# A helical minibinder against a Pseudomonas MqsA family antitoxin

The starting design is an 89-residue minibinder that lays its first helix across the target, a type II toxin-antitoxin system antitoxin of the MqsA family from Pseudomonas.

Target sequence: MKKSPESRAKCPNCGANDTLTEFTNETREFGPRGHKHTVSNLSGLRCDFCDEVIYSEESISDISSIIDELAIRRNANLVRHVRKDVLNLTQKDAVNLLSGGGHNAFSRYEKGLTPVPKPLMVLIKLLEKNPNLLDDIKKLRIA

Starting design: DDEEVKLLENILKQKLNKFVATEFKDVKDKEQGKKFIKKAVEAIKEDYKKAMEALKERGASEKEKNELSSFVVKRVLKVLKIIKKKLKQ

Co-folded model of the target and the binder:
């Protein structure tokens, strides 16, 4: 295995010269307990002296996507909780009263299949703290 | 929670480590060292902003936000230490 120009740099953790060795096909778990994400095919450089890792750009991108996935899941859980437990609405009612759009919109949000739009997320958080505002929302829907 | 802050710290660390690994070889004097540390900070500035915004959007405590900022400061100081060691050689 040939050293790349980056493998001849100083280790960014300990400062040692010529200690960075390439690796590929590593698998690691990232993220909070209960919501660990397994990332495979990790590559980069490891310092032979202090074990500090410098991931490739592709690997950093893969790890970074976990943050987006955690946010989608967190928002999905909150939307489901507020709809079901706080407001006592069906998914159909929530579409009709809150989000609009297709019949499956809340199902997709609650499953984490699409990110919840920011305006809806703000509305959901407001309703979590002030559930009585739902009555005002219903009054705005005069046929 | 604490584990999401650690993930954000890891990502920021990795981006800074990548910059140092690829760019450090050109530091030859004190002025280049000052330019290097400034460039290193700029290299992670937008990612730090994004990470801090992510913490704020989920309602992170002041302790969690301070942990992230302190981590970044500590990593930048580590880069400064490496620069100072290089320039003494």
């Amino acid at each position: 295995m040939k050293k790349s120009p980056e493998s001849r740099a100083k280790c960014p953790n300990c400062g040692a010269n010529d200690t960075l060795t390439e690796f590929t096909n590593e698998t690691r778990e990232f993220g909070p307990r209960g919501h660990k994400h397994t990332v495979s095919n990790l590559s980069g450089l490891r310092c032979d002296f202090c074990d500090e890792v410098i991931y490739s750009e592709e690997s950093i991108s893969d790890i970074s996507s976990i943050i987006d996935e955690l946010a989608i899941r967190r928002n999905a859980n909150l939307v489901r909780h507020v709809r079901k437990d706080v407001l006592n609405l069906t998914q159909k009612d929530a579409v009709n009263l809150l989000s609009g759009g297709g019949h499956n919109a809340f199902s997709r949000y609650e499953k984490g299949l699409t990110p919840v739009p920011k305006p809806l997320m703000v509305l959901i958080k407001l309703l979590e703290k002030n559930p009585n505002l739902l009555d005002d929302i219903k009054k705005l829907r005069i046929a | 929670d604490d584990e999401e802050v650690k993930l954000l710290e890891n990502i920021l660390k990795q981006k800074l480590n990548k910059f140092v690994a690829t760019e450090f070889k050109d530091v030859k004097d004190k002025e280049q060292g000052k330019k290097f540390i400034k460039k290193a900070v700029e290299a992670i500035k937008e990612d730090y902003k994004k990470a801090m915004e992510a913490l704020k959007e989920r309602g992170a405590s002041e302790k969690e936000k301070n942990e992230l900022s302190s981590f970044v400061v500590k990593r930048v100081l580590k880069v400064l230490k490496i620069i100072k060691k290089k320039l003494k050689q």

Early in helix 1, binder Leu7, Leu8 and Ile11 meet an isoleucine-rich target helix. Binder Gln14 and Asn17 follow a target strand, and the end of helix 1 joins helix 3 against the target's Pro12 loop. All structures and outcomes here are computed predictions, with no measurements behind them.

Each mutant edits the binder and is compared with the baseline, the best design so far.

## Helix 1 and the target's hydrophobic face

The first edit is Asn10Glu, at a residue that only grazes target Phe30. Due to this edit, the predicted interaction is reinforced, and Glu10 enters the baseline. The glutamate lightly touches target Arg28 and Tyr55, while neighboring packing shifts. Attraction to the positive arginine is a plausible reason.

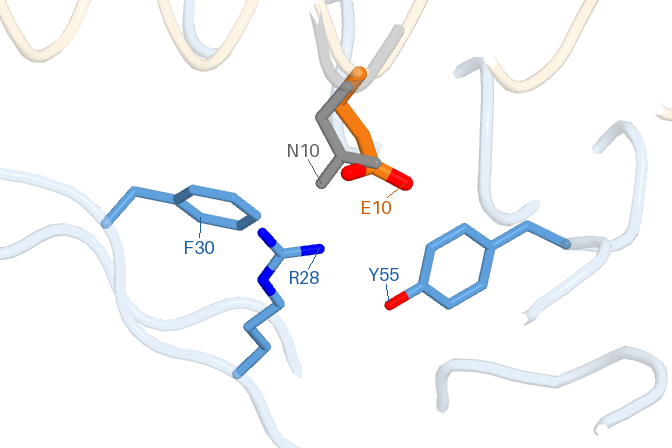
Asn10Glu, with the old side chain in gray, the new one in orange, and target Arg28, Phe30 and Tyr55 in blue. Only one of the repeated predictions is pictured each time, with dashes for its possible hydrogen bonds; the text follows the consensus of the predictions, so the two can differ.

Leu8Val shortens a side chain resting on target Ile67. The change leaves predicted affinity about the same, and the baseline stands. Valine scarcely reaches Ile67, suggesting that this contact contributes little.

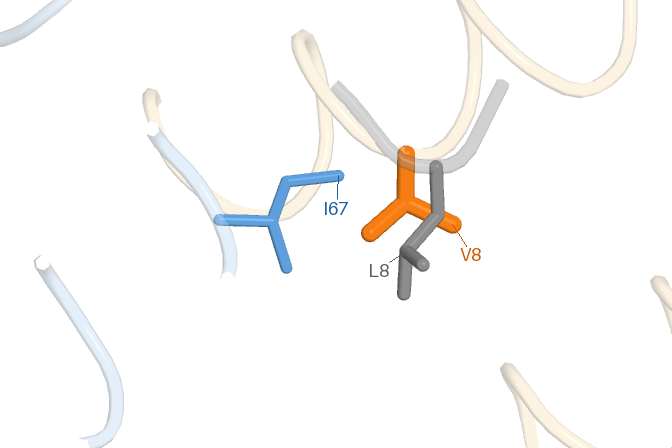
Leu8Val beside target Ile67.

The next mutant combines Leu7Ile and Gln14Arg. Leu7 nestles among target Phe30, Ile66 and Ile67. Gln14 hydrogen-bonds to the target backbone at Val53 and Tyr55, and lies against Ile54, Tyr55 and Ile60. Next to the baseline, this mutant is predicted to bind far worse and is dropped. No reliable pose emerges. Branching near the backbone at position 7 could spoil the fit, or arginine could disrupt the hydrogen bonds, but the effects cannot be separated.

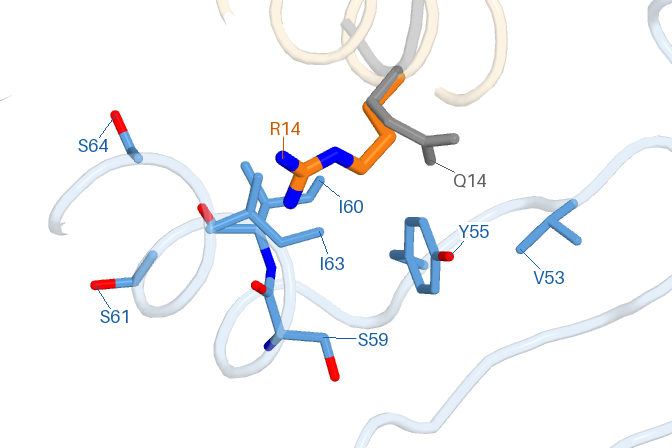
Gln14Arg laid onto the earlier design's pose, near target Val53, Tyr55 and Ile60.

## Helix 1 and the flanking helices

Leu7Arg changes the same leucine, alongside Ile82Val in helix 3, where isoleucine contacts target Pro12 and Gly15. Due to these edits, the modelled interaction is severely undermined, and neither is kept. The binder cannot be placed with confidence. Burying a charge among hydrophobic residues is a likely cost, though the shorter valine may also contribute.

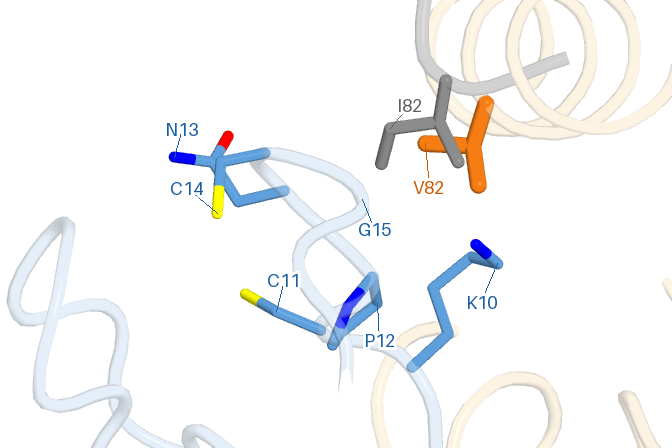
Ile82Val against the target loop from Lys10 to Gly15.

Asn17Lys comes with Arg58Asp. Asn17 touches target Pro12 and hydrogen-bonds to target Glu52, while Arg58, in helix 2, lies against the like-charged target Arg74. Together the changes sharply decrease predicted affinity, so the baseline stays. Both new charges look complementary to the target, yet no trustworthy pose results. Lysine may fit poorly in asparagine's place, but the cause remains open.

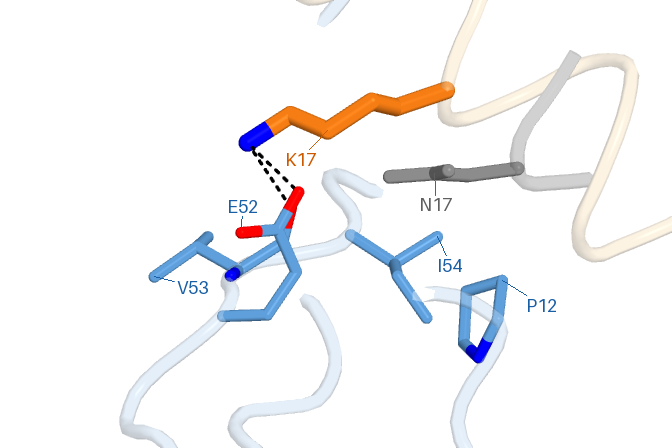
Asn17Lys near target Pro12, Glu52, Val53 and Ile54.

## Along the contact face of helix 1

Lys18Arg replaces a lysine that, in the baseline, rests on target Ile54 and hydrogen-bonds to the backbone of target Tyr55. The mutant is predicted to bind better and becomes the baseline. Arginine keeps that hydrogen bond, forms a salt bridge with target Glu6, and contacts target Ser56, Glu57 and Ile60. Its broad guanidinium group probably engages more partners at once than lysine can.

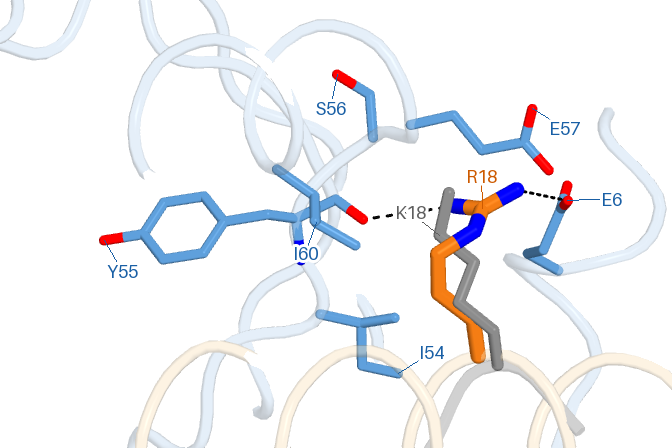
Lys18Arg among target Glu6, Ile54, Tyr55, Ser56, Glu57 and Ile60.

Glu3Gln neutralizes a residue that touches target Gly31 and Pro32 and hydrogen-bonds to target His37. The computed interaction is essentially undisturbed, and Glu3 stays. Glutamine contacts target Gly31 and Leu70, so the charge appears dispensable. Binder Arg18 also loses its salt bridge, hinting that its benefit rests on more than that link.

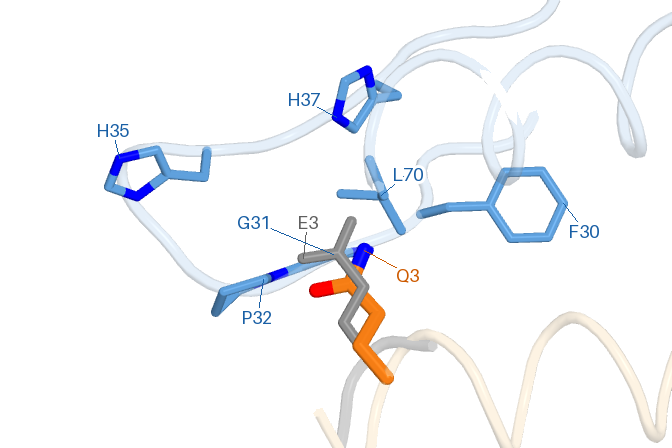
Glu3Gln near target Gly31, Pro32, His37 and Leu70.

Glu10Tyr is paired with Ile11Asn. Glu10 now forms a salt bridge with target Arg28, and Ile11 sits against target Ile63 and Ser64. The pair does not appreciably alter predicted affinity and is not adopted. Tyrosine hydrogen-bonds to Arg28 and leans on target Phe30 and Tyr55, while asparagine hydrogen-bonds to Ser64 and touches target Ile67. The new contacts may simply offset the lost ones.

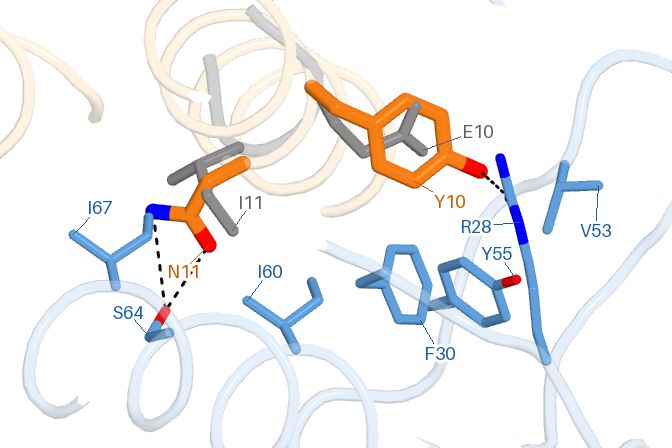
Glu10Tyr and Ile11Asn with target Arg28, Phe30, Tyr55, Ser64 and Ile67.

Ile11Val trims that same isoleucine beside target Ile63 and Ser64. Next to the baseline, it is expected to bind about equally well, so Ile11 remains. Valine meets target Ser64 and Ile67, apparently trading one hydrophobic neighbor for another.

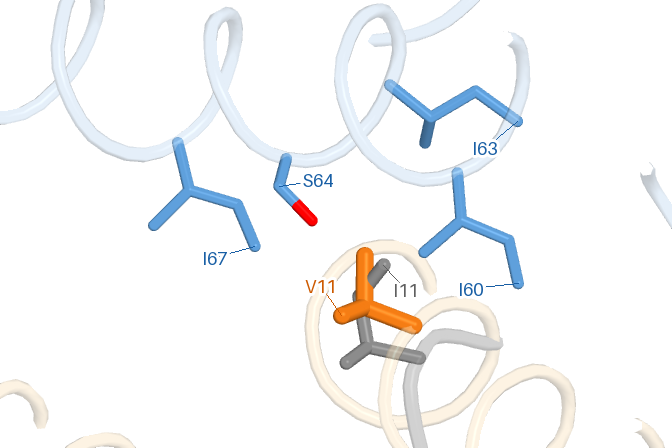
Ile11Val facing target Ile60, Ile63, Ser64 and Ile67.

Leu8Ile and Val20Glu change residues that rest on target Ile67 and Pro12, respectively. Due to this pair, the predicted interaction is greatly weakened, and the mutant is discarded. Both new side chains only skim their partners. Binder Arg58 also leaves target Arg74, and binder Arg75 loses its salt bridge to target Glu52. Since position 8 tolerates valine, a charge beside the nonpolar proline is the likelier cause, although neither edit is tested alone.

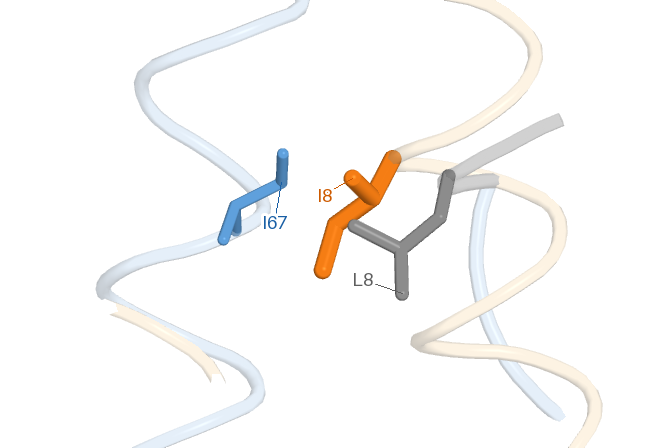
Leu8Ile beside target Ile67.

## The target's Pro12 loop and neighboring strand

Ala21Val comes with Lys78Arg. Ala21 touches target Ile54, and Lys78, in helix 3, hydrogen-bonds to target Asn13. Within the binder, these changes increase predicted affinity, and both join the baseline. Valine reaches target Ala9 and Pro12 as well as Ile54, while arginine keeps the hydrogen bond and adds packing against Asn13. A snugger fit around the loop probably helps, but the credit belongs to the pair.

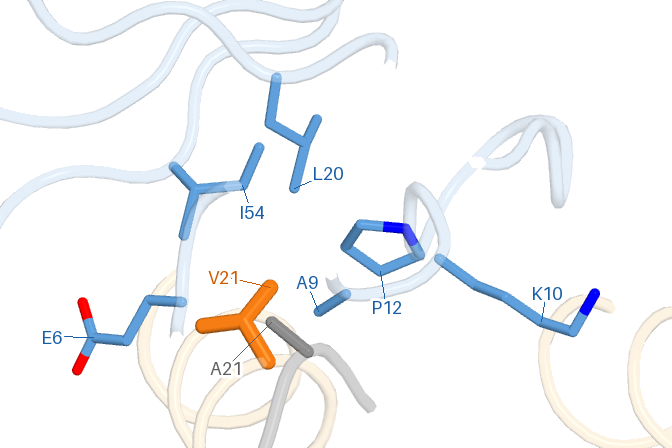
Ala21Val among target Ala9, Pro12, Leu20 and Ile54.

Lys13Arg exchanges a helix 1 lysine that lies against target Glu52 in a salt bridge. The mutant is modelled to bind about as well as the baseline, which keeps Lys13. Arginine preserves the bridge, so either positive side chain seems to serve.

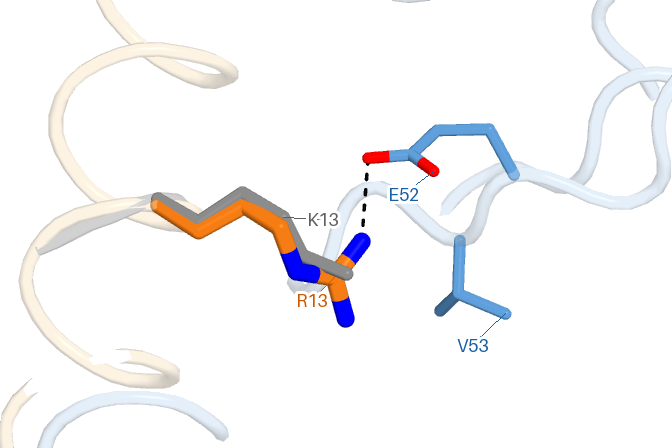
Lys13Arg near target Glu52 and Val53.

## The rim around target Phe30

Lys6Phe and Leu8Phe put two rings on helix 1. Lys6 has no lasting target contact, and Leu8 touches target Ile67. With these edits, the predicted interaction is largely undisturbed, and neither is retained. Phe6 covers target Phe30, Gly31 and Pro32, and Phe8 still meets Ile67. The contacts do not explain why the extra packing brings no gain.

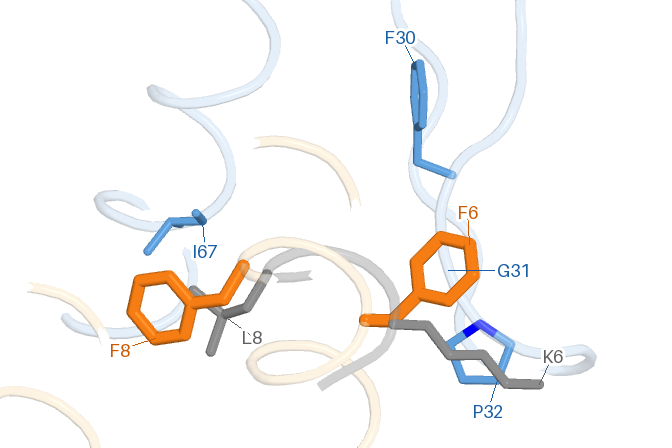
Lys6Phe and Leu8Phe with target Phe30, Gly31, Pro32 and Ile67.

Lys6Phe alone replaces the same unengaged lysine. The change leaves computed affinity much as it is, and the baseline holds. This time the ring only brushes target Phe30, suggesting a peripheral position with little to offer phenylalanine.

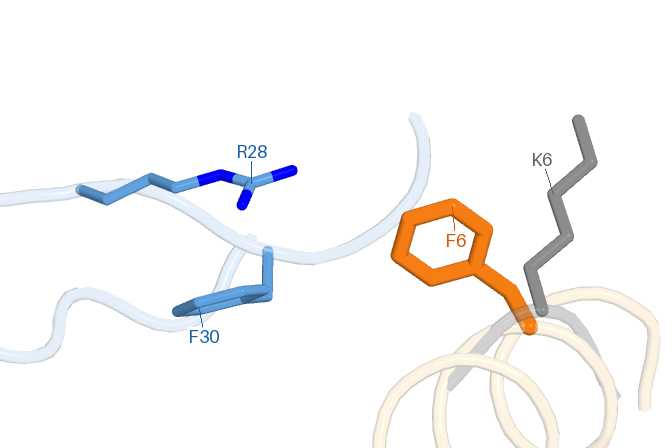
Lys6Phe near target Arg28 and Phe30.

## The binder's loop and helix 3

Phe24Leu alters the loop after helix 1, where phenylalanine lies on target Lys10. Next to the baseline, the mutant is predicted to bind about equally well, and Phe24 stays. Leucine also contacts Lys10, so an aromatic ring seems unnecessary.

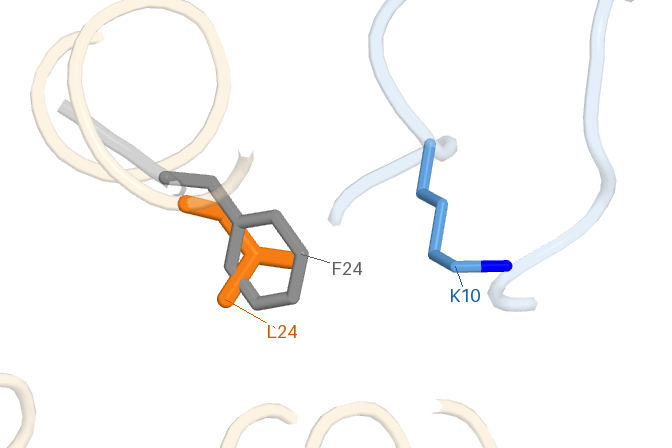
Phe24Leu beside target Lys10.

Arg75Met replaces a helix 3 arginine that hydrogen-bonds to target Asn13 and forms a salt bridge with target Glu52. The modelled interaction is about as strong as before, and Arg75 remains. Methionine finds no stable partner, but binder Arg78 now pairs with Glu52 and hydrogen-bonds to the backbone of target Pro12, which may compensate.

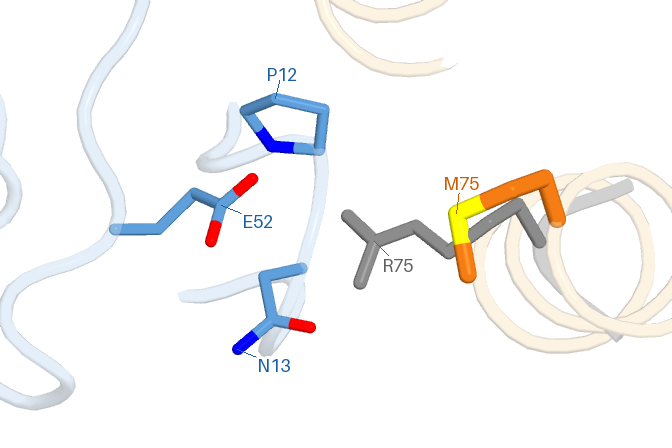
Arg75Met near target Pro12, Asn13 and Glu52.

## The whole interface

The best design carries Asn10Glu, Lys18Arg, Ala21Val and Lys78Arg. It is predicted to bind far better than the start, with a confidently modelled interface.

Final design: DDEEVKLLEEILKQKLNRFVVTEFKDVKDKEQGKKFIKKAVEAIKEDYKKAMEALKERGASEKEKNELSSFVVKRVLRVLKIIKKKLKQ

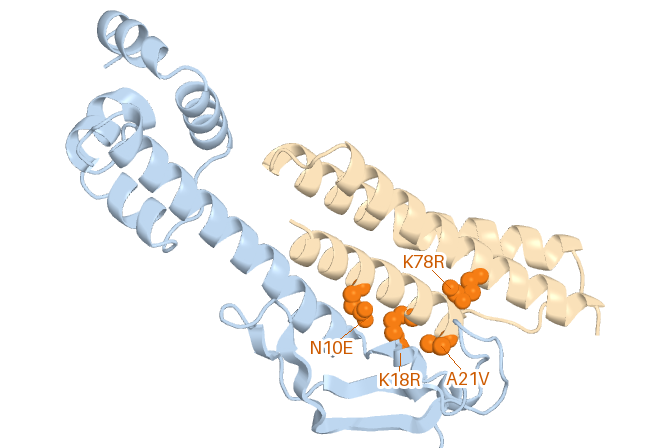
The final complex, with the target in pale blue, the binder in pale orange, and the side chains from Asn10Glu, Lys18Arg, Ala21Val and Lys78Arg as orange spheres.

The predictions favor a helix with hydrophobic anchors on either side of a polar middle. Binder Leu7 sits among target Phe30, Ile66 and Ile67, while binder Val20 and Val21, with Ile82 from helix 3, surround target Pro12. Between them, the amides of binder Gln14 and Asn17 hydrogen-bond to the target strand. Around this core, the models prefer glutamate at binder position 10 facing target Arg28, arginine at 18 near target Glu6 and Ile60, and valine at 21 together with arginine at 78, which meets target Asn13.

Binder positions 3, 6, 8, 11, 13, 24 and 75 accept some substitutions without predicted gain. The changes to avoid appear to be new charges at binder positions 7, 14, 17 and 20. Every large predicted loss includes one, though always beside a second edit, so the predictions favor keeping 7 and 20 hydrophobic and 14 and 17 as neutral amides.